# Building an antibody against a HicA toxin, one variant at a time

Our target is a bacterial HicA family toxin, the toxin half of a type II toxin-antitoxin system. The binder is an antibody Fv, with a heavy chain (HC) and a light chain (LC), each numbered sequentially from its first residue.

Target sequence: MARLPVCSGEEAVRAFVRAGWQLARQKGSHLSLTKPGNPNVLTVPLHRELDRGLLRALIRKAGLTVEEFEKLLR

Starting binder, VH and VL: VH: QVQLVESGGGVVQPGRSLRLSCAASGFTVSKFNIHWVRQAPGKGLEWVALIHYIAEQKYYADSVKGRFTISRDNSKNTVYLQVNTLRAEDTALYYCARLVDGDGEDSPYLLEYWGQGTLVTVSS VL: QSVLTQPPSVSAAPGQMVTISCSGSSSNLDDESVSWYQHLPGTAPKLLIYDNDKRASGIPDRFSGSKSGTSVTLGITGLQTGDEADYYCGTKQSGKPSRVFGGGTKLTVL

A model of the two together, with the target as the first chain:
Amino acid sequence: MARLPVCSGEEAVRAFVRAGWQLARQKGSHLSLTKPGNPNVLTVPLHRELDRGLLRALIRKAGLTVEEFEKLLR
Amino acid sequence: QVQLVESGGGVVQPGRSLRLSCAASGFTVSKFNIHWVRQAPGKGLEWVALIHYIAEQKYYADSVKGRFTISRDNSKNTVYLQVNTLRAEDTALYYCARLVDGDGEDSPYLLEYWGQGTLVTVSS
Amino acid sequence: QSVLTQPPSVSAAPGQMVTISCSGSSSNLDDESVSWYQHLPGTAPKLLIYDNDKRASGIPDRFSGSKSGTSVTLGITGLQTGDEADYYCGTKQSGKPSRVFGGGTKLTVL
Repeated sequence: MARLPVCSGEEAVRAFVRAGWQLARQKGSHLSLTKPGNPNVLTVPLHRELDRGLLRALIRKAGLTVEEFEKLLR
Repeated sequence: QVQLVESGGGVVQPGRSLRLSCAASGFTVSKFNIHWVRQAPGKGLEWVALIHYIAEQKYYADSVKGRFTISRDNSKNTVYLQVNTLRAEDTALYYCARLVDGDGEDSPYLLEYWGQGTLVTVSS
Repeated sequence: QSVLTQPPSVSAAPGQMVTISCSGSSSNLDDESVSWYQHLPGTAPKLLIYDNDKRASGIPDRFSGSKSGTSVTLGITGLQTGDEADYYCGTKQSGKPSRVFGGGTKLTVL
């Protein structure tokens, strides 16, 4: 059962990096990630707790399941 | 007060190696991106490498990729640049720096910090 | 190898004004913020301008930056002999946190 975890922006970025995303730009409190061969850009606010709707959208754009994402948070 | 101090430079023969150190004080080095920038005699500034605070991601200029390795020791609050297989064109003053990384910030407290530099001379 | 091009030198008399240009490919400049640095011999580089046109802390307002697309300039008014230095533009590389600097411009105050 994959429940959406509660995490910070920085924790989410670490998980996406473990999934092969690369840090690119930081604009204010937002960090952009890119992945070779993927047209999507993940834009992650570096908040202490990410909005749940935003986090779900980011996970989907990254091509991950919630379960895969949760394992990368560890 | 924030300070960066480089060390480990010297005169070496081509093909040899050095380890440059960047000792930080006044801030926790693992919370910031740390860059190395060099200036060869009579030349301009050249960005060399960076270690990103998130996930320790490392980036290198094409001119040094495969020969230089950046690393960080959090217990010593120090960043290192291992400079291997040195060539004459690597002769330079090497700075470490905490550069301004944010866009769109209007804070008057956005400050960059640079060290004094450590000189590497590659002499045949 | 600089992908950002600056004039090698500029000069003007005390009290006058200069501008220093910085040009490069659209991939380096279109969406990237530009910084400007002053480098006096024997010292570390000093940040003057960040985010295209914002002055760093402690920098007098006679230093200004502008960016319109790939048209990037540093302006210095009321020139003083102490402004004689090398000046560099710098940006992040597109899609990476890596940096790139211009080749530098030597300012002479005559």

The site on the target combines a helical face (E10, V13, R14, V17, R18), a strand region (Q22 to K27, plus L31) and nearby loops that include G28, S29, L46, H47 and R48. So it offers greasy patches, exposed strand backbone and a good deal of positive charge.

In the starting model, CDR-H2 does most of the work. HC H52 rests on target L23, I54 on E10 and V13, A55 on V17, and Q57 on V17 and L23. The side chain of HC Y59 hydrogen-bonds to the backbone of L23. In CDR-H3, D103 sits against K27; in CDR-L1, the backbone of LC D31 hydrogen-bonds to R25.

Every pose and every binding outcome here is a computational estimate drawn from modelled interfaces; nobody has measured them.

## 1. HC P108G

The first variant swaps a CDR-H3 proline for glycine, and it is predicted to destabilize the complex. The starting design remains the best design so far. P108 makes no lasting contact with the target, and the variant's pose is too uncertain to read. Glycine is much more flexible than proline, so the loop may lose some of its shape.

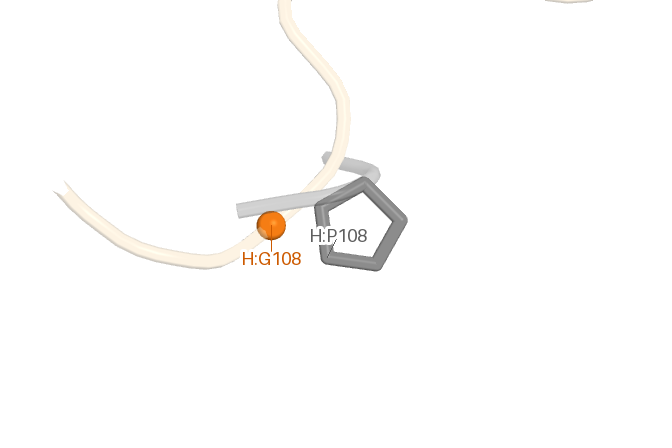
Close-up of HC P108G, with the old side chain gray and the new one orange; target residues would be blue, but none is close enough to be drawn. In every panel, a dashed line is a polar contact in that particular model; some don't hold up in repeat predictions, and the text doesn't count them.

## 2. HC I54W/G102K

This variant pairs a CDR-H2 swap with one in CDR-H3. It is predicted to destabilize the complex, so the starting design carries on. Before the change, HC I54 packs against target E10 and V13, while G102 only grazes Q26. Neither new residue can be placed reliably. Tryptophan may be too bulky for the space isoleucine fills, but the two swaps came together and the blame can't be divided.

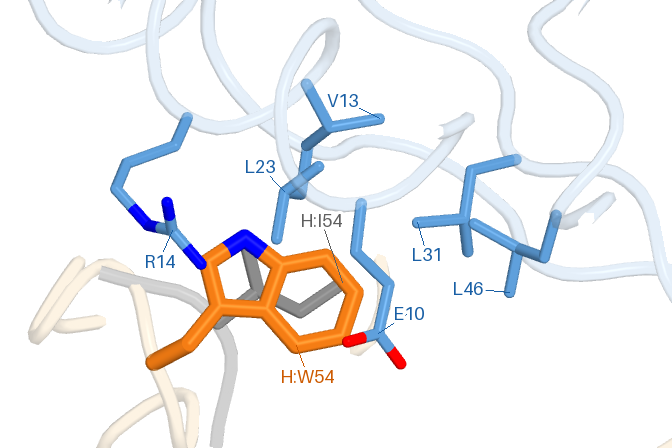
Close-up of HC I54W, with target residues E10, V13, R14, L23, L31 and L46 drawn.

## 3. LC S33D/P97F

Here we change CDR-L1 and CDR-L3 together. The variant is predicted to stabilize the complex, and it becomes the best design so far. LC P97 touches target L23 and A24 only lightly; F97 lies across L23, A24, R25, Q26 and L31. LC S33 loses its slight touch on R25 when it becomes aspartate. HC H52 also gains a hydrogen bond to Q26. The large aromatic surface of F97 is the likelier source of the gain, though S33D was never tested apart from it.

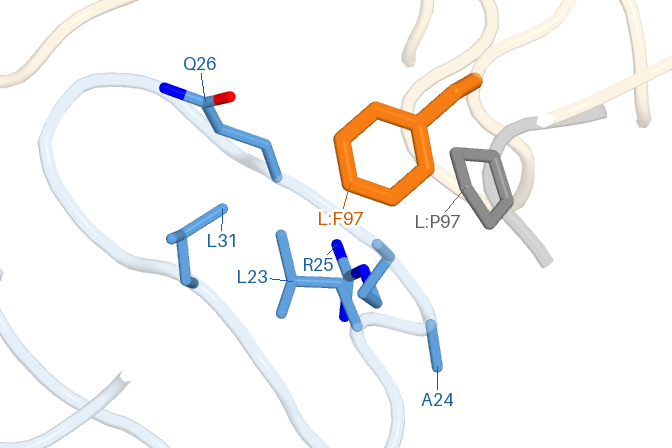
Close-up of LC P97F, with target residues L23, A24, R25, Q26 and L31 drawn.

## 4. HC G104Q/LC S94Q

Two glutamines go in, one in CDR-H3 and one in CDR-L3. The complex is predicted to be about as stable as before, and the best design so far stays put. HC G104 had brushed target G28, and LC S94 had brushed R25. Neither glutamine forms a dependable contact, so the longer polar side chains seem to find no partner.

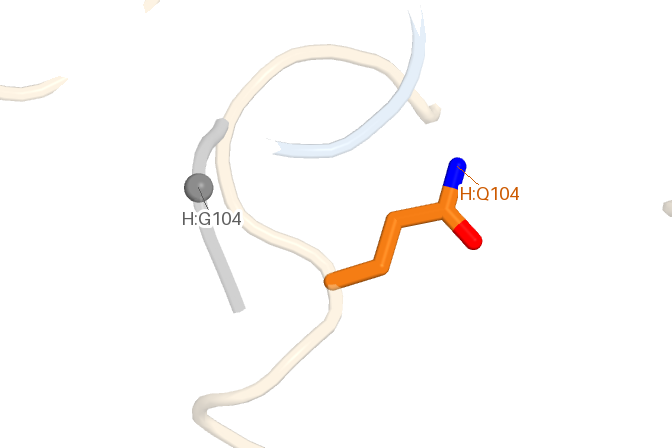
Close-up of HC G104Q, with the old binder laid onto the new pose; no target residue is close enough to be drawn.

## 5. HC E105Q/LC S94A

This variant removes a charge from CDR-H3 and a hydroxyl from CDR-L3. Predicted stability is again essentially unchanged, and the design is not carried forward. HC E105 had only skimmed target S29, and LC S94 only R25; both touches disappear. With so little contact at stake, a flat result is unsurprising.

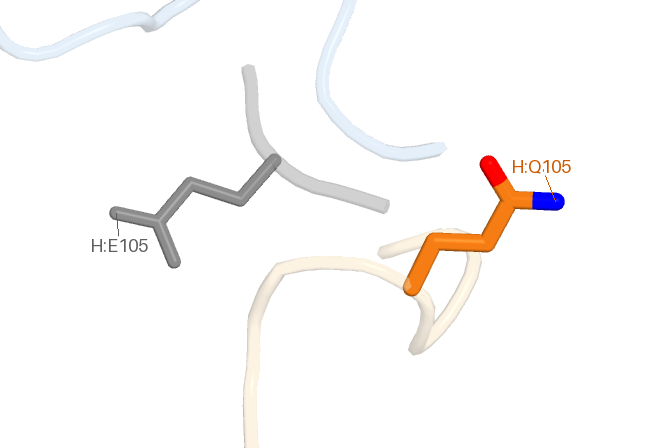
Close-up of HC E105Q, with the old binder laid onto the new pose; no target residue is close enough to be drawn.

## 6. HC Y59F

A single CDR-H2 swap now takes one hydroxyl off a ring. The variant is predicted to stabilize the complex and becomes the best design so far. Y59 both packs on target L23 and hydrogen-bonds to its backbone. F59 keeps the packing and gives up the bond, while the side chain of neighbouring HC Q57 picks up a hydrogen bond to that same backbone. A plain hydrophobic ring probably suits leucine well, provided another residue serves the strand's polar backbone.

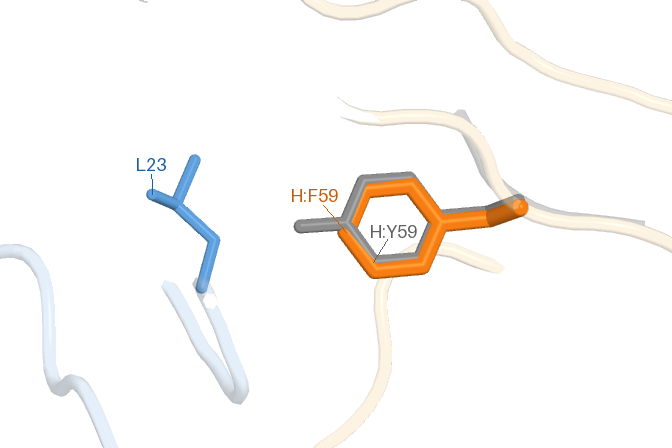
Close-up of HC Y59F, with target residue L23 drawn.

## 7. HC F59Y/HC D103E/LC F97I

This variant restores the tyrosine, lengthens an acid in CDR-H3 and trims the CDR-L3 ring to isoleucine. It is predicted to destabilize the complex, and the best design so far stands. Y59 regains its hydrogen bond to the L23 backbone, but Q57 loses its own. HC E103 sits on target G28 just as D103 did. LC I97 keeps packing only on A24, where F97 covered L23, R25, Q26 and L31, though it does pair backbone to backbone with A24. LC E32 even gains a salt bridge with R25. The smaller contact surface at LC 97 may outweigh these gains, but three swaps moved at once.

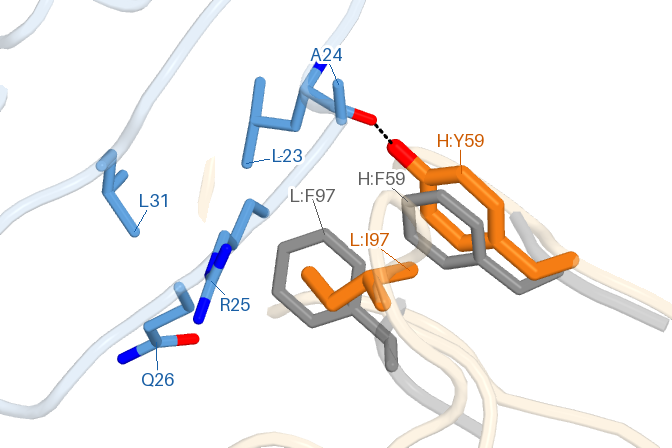
Close-up of LC F97I and HC F59Y, with target residues L23, A24, R25, Q26 and L31 drawn.

## 8. HC F59Y/HC L111F/LC F97P

Tyrosine and proline return to their original places, joined by a new phenylalanine in CDR-H3. The variant is predicted to destabilize the complex by a large margin, and it is set aside. Its contacts can't be read with any trust. What was there before is clear: HC F59 on target L23, LC F97 across L23, R25, Q26 and L31, and HC L111 touching nothing. The starting design held both Y59 and P97 in a readable pose, so the bulkier L111F is a suspect, not a proven cause.

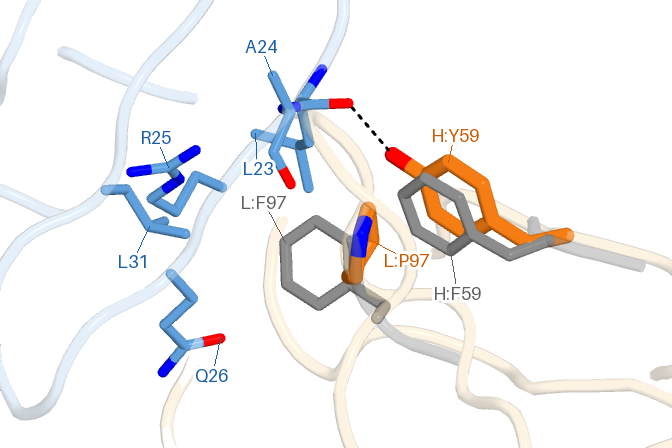
Close-up of LC F97P and HC F59Y, with target residues L23, A24, R25, Q26 and L31 drawn.

## 9. HC G104P

On its own, this CDR-H3 swap is predicted to leave stability roughly where it was, so the best design so far doesn't change. Neither G104 nor P104 holds a steady contact with the target. HC Q57 loses its hydrogen bond to the L23 backbone, yet the overall estimate hardly moves. A rigid proline seems tolerated here, without being useful by itself.

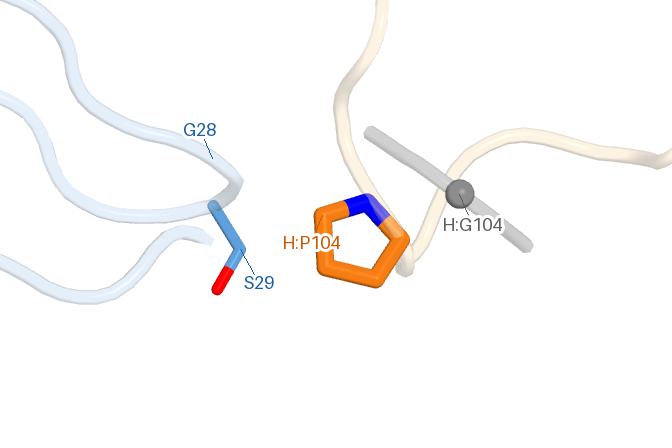
Close-up of HC G104P, with the old binder laid onto the new pose and target residues G28 and S29 drawn.

## 10. HC G104P/Y109D/L110G

The same proline comes back with two more CDR-H3 swaps. This variant is predicted to stabilize the complex, and it becomes the best design so far. Now P104 packs on target E10 and L46, HC D103 forms a salt bridge with R48, HC Y53 hydrogen-bonds to E10, and Q57 rests on Q22. In exchange, HC I54 gives up E10 and L46. D109 and G110 touch nothing themselves. Since G104P alone was flat, the benefit appears to need one or both companions, perhaps because they let the loop settle differently.

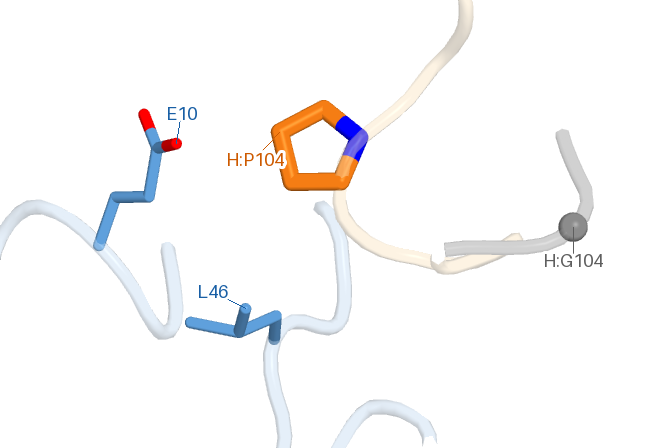
Close-up of HC G104P, with the old binder laid onto the new pose and target residues E10 and L46 drawn.

## 11. HC D103L/LC G95R

An acid in CDR-H3 becomes greasy, and a CDR-L3 glycine becomes a large cation. Predicted stability comes out about even, and the variant is not kept. HC L103 loses the salt bridge with target R48. LC G95 had paired backbone to backbone with Q26; R95 instead sits near R25, a like charge. Against that, HC I54 regains E10 and F59 regains L23, while Q57 leaves Q22. The recovered packing may offset the lost polar contacts.

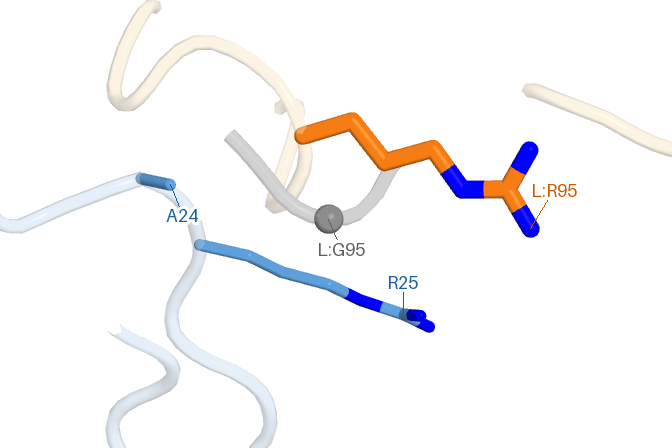
Close-up of LC G95R, with the old binder laid onto the new pose and target residues A24 and R25 drawn.

## 12. LC K92N/K96S

Both CDR-L3 lysines are shortened to neutral residues. The variant is predicted to destabilize the complex, and the best design so far holds. K92 had lightly touched target Q26 and G28, and K96 had touched R25 and Q26; only a faint touch of S96 on Q26 survives. HC Q57 also loses Q22. These contacts don't really explain the result, especially as a lysine near R25 would not be expected to help.

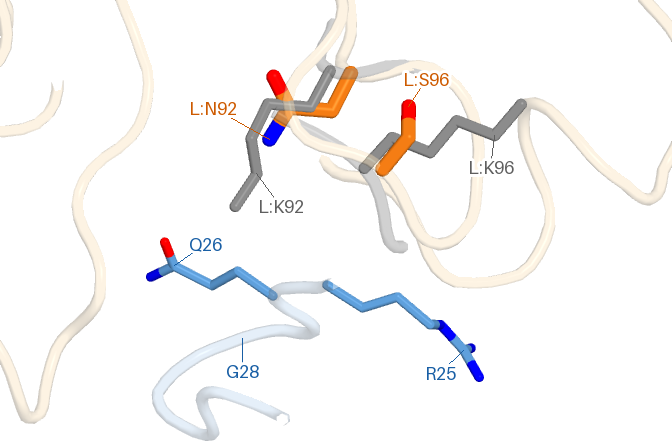
Close-up of LC K96S and K92N, with target residues R25, Q26 and G28 drawn.

## 13. HC A55M/LC S94E

This variant enlarges a CDR-H2 side chain and adds an acid to CDR-L3. It is predicted to stabilize the complex and becomes the best design so far. HC A55 reached only target V17; M55 covers R14 as well. LC E94 hydrogen-bonds to R25 through its backbone, where S94 merely brushed it. HC I54 returns to E10, Q57 to V17 and F59 to L23, at the cost of the Y53 bond to E10, Q57's packing on Q22 and S107's on S29. Methionine's longer hydrophobic side chain plausibly helps, but E94 arrived with it and may share the credit.

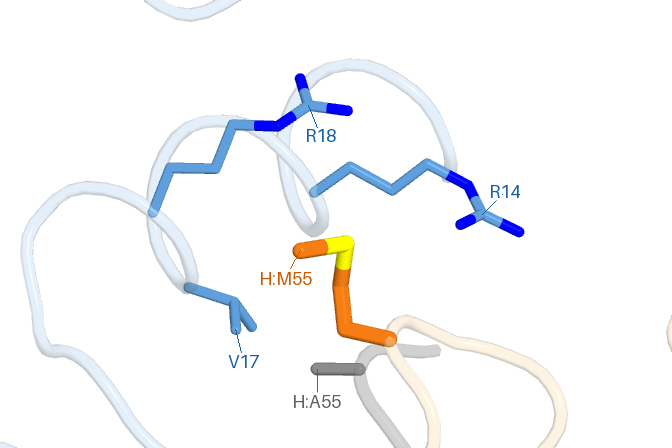
Close-up of HC A55M, with target residues R14, V17 and R18 drawn.

## 14. HC Y53Q/LC D53N/LC R99W

One CDR-H2 aromatic becomes glutamine, alongside two light-chain swaps. The variant is predicted to destabilize the complex severely, and it goes no further. HC Y53 packs on target E10; Q53 hydrogen-bonds to both E10 and R14. Yet M55 loses R14, F59 loses L23, and I54 trades E10 for R14. The light-chain positions touch nothing before or after. New polar bonds may not repay the lost packing, though the swaps weren't separated.

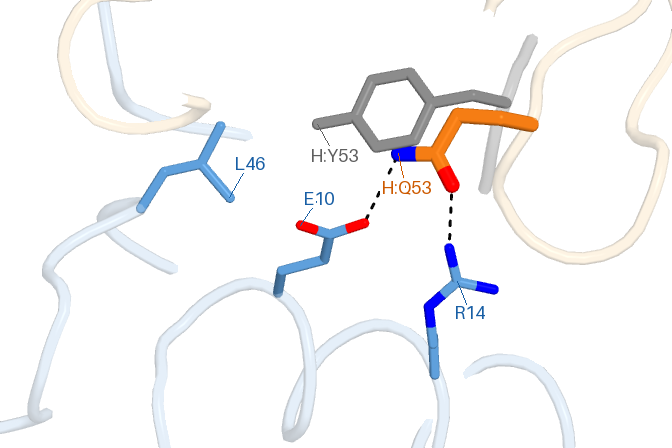
Close-up of HC Y53Q, with target residues E10, R14 and L46 drawn.

## 15. HC Y53Q/LC D53N/LC K92F

The first two swaps repeat, now with a phenylalanine in CDR-L3. Again the complex is predicted to be strongly destabilized, and the best design so far is unchanged. None of the three new residues has a trustworthy position. Beforehand, HC Y53 packs on target E10, LC K92 grazes Q26, and LC D53 makes no contact. Loss of the tyrosine ring is a reasonable suspicion, since Y53Q is the shared swap at a contacting position, but D53N is shared too.

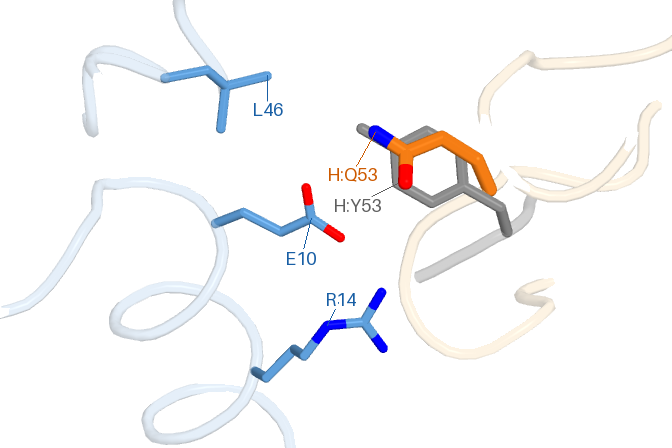
Close-up of HC Y53Q, with target residues E10, R14 and L46 drawn.

## The design we end with

The overall best is the variant with HC A55M/LC S94E, built on the earlier gains. It is predicted to be far more stable in complex than the starting design.

Final binder, VH and VL: VH: QVQLVESGGGVVQPGRSLRLSCAASGFTVSKFNIHWVRQAPGKGLEWVALIHYIMEQKFYADSVKGRFTISRDNSKNTVYLQVNTLRAEDTALYYCARLVDGDPEDSPDGLEYWGQGTLVTVSS VL: QSVLTQPPSVSAAPGQMVTISCSGSSSNLDDEDVSWYQHLPGTAPKLLIYDNDKRASGIPDRFSGSKSGTSVTLGITGLQTGDEADYYCGTKQEGKFSRVFGGGTKLTVL

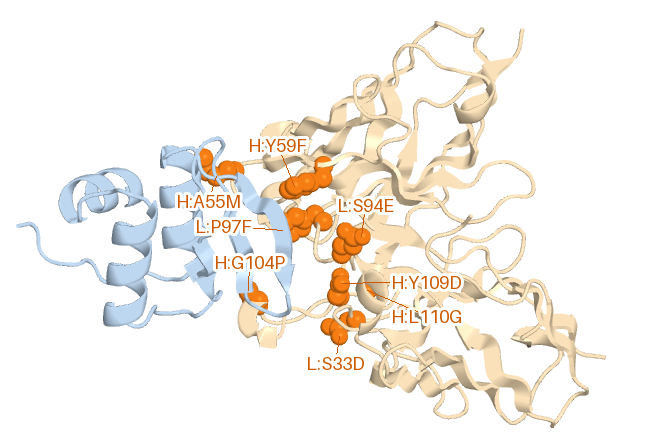
The whole final complex, with the target pale blue, the binder pale orange, and the side chains that differ from the start shown as orange spheres.

## What this target wants from a binder

The predictions favor a hydrophobic CDR-H2 laid across the helix and the start of the strand. HC I54 covers target E10 and V13, M55 covers R14 and V17, and F59 covers L23. Q57 adds the polar touch, its side chain bonding to the L23 backbone. Phenylalanine at 59 has the clearest support, because that swap was tested alone. Keeping Y53 also looks wise: both variants with glutamine there fared very badly, though never in isolation.

On the light chain, a broad aromatic at 97 is favored, spanning L23 to Q26 and L31. Isoleucine and proline there both appeared in losing combinations. An acid at 94 suits the neighbourhood of R25, while glutamine and alanine appeared only in neutral pairs. G95 pairs with the Q26 backbone, yet replacing it alongside D103 cost little overall.

CDR-H3 seems to reward loop shape as much as direct contact. P104 reaches L46 in the final model, E105 meets H47, and S107 bonds to Q26 and the G28 backbone. The proline paid off only alongside Y109D/L110G.

What to avoid, on this evidence: glycine at HC 108, and, with less certainty, tryptophan at HC 54, phenylalanine at HC 111, and removing both LC K92 and K96. The last is a caution without a clear chemical explanation.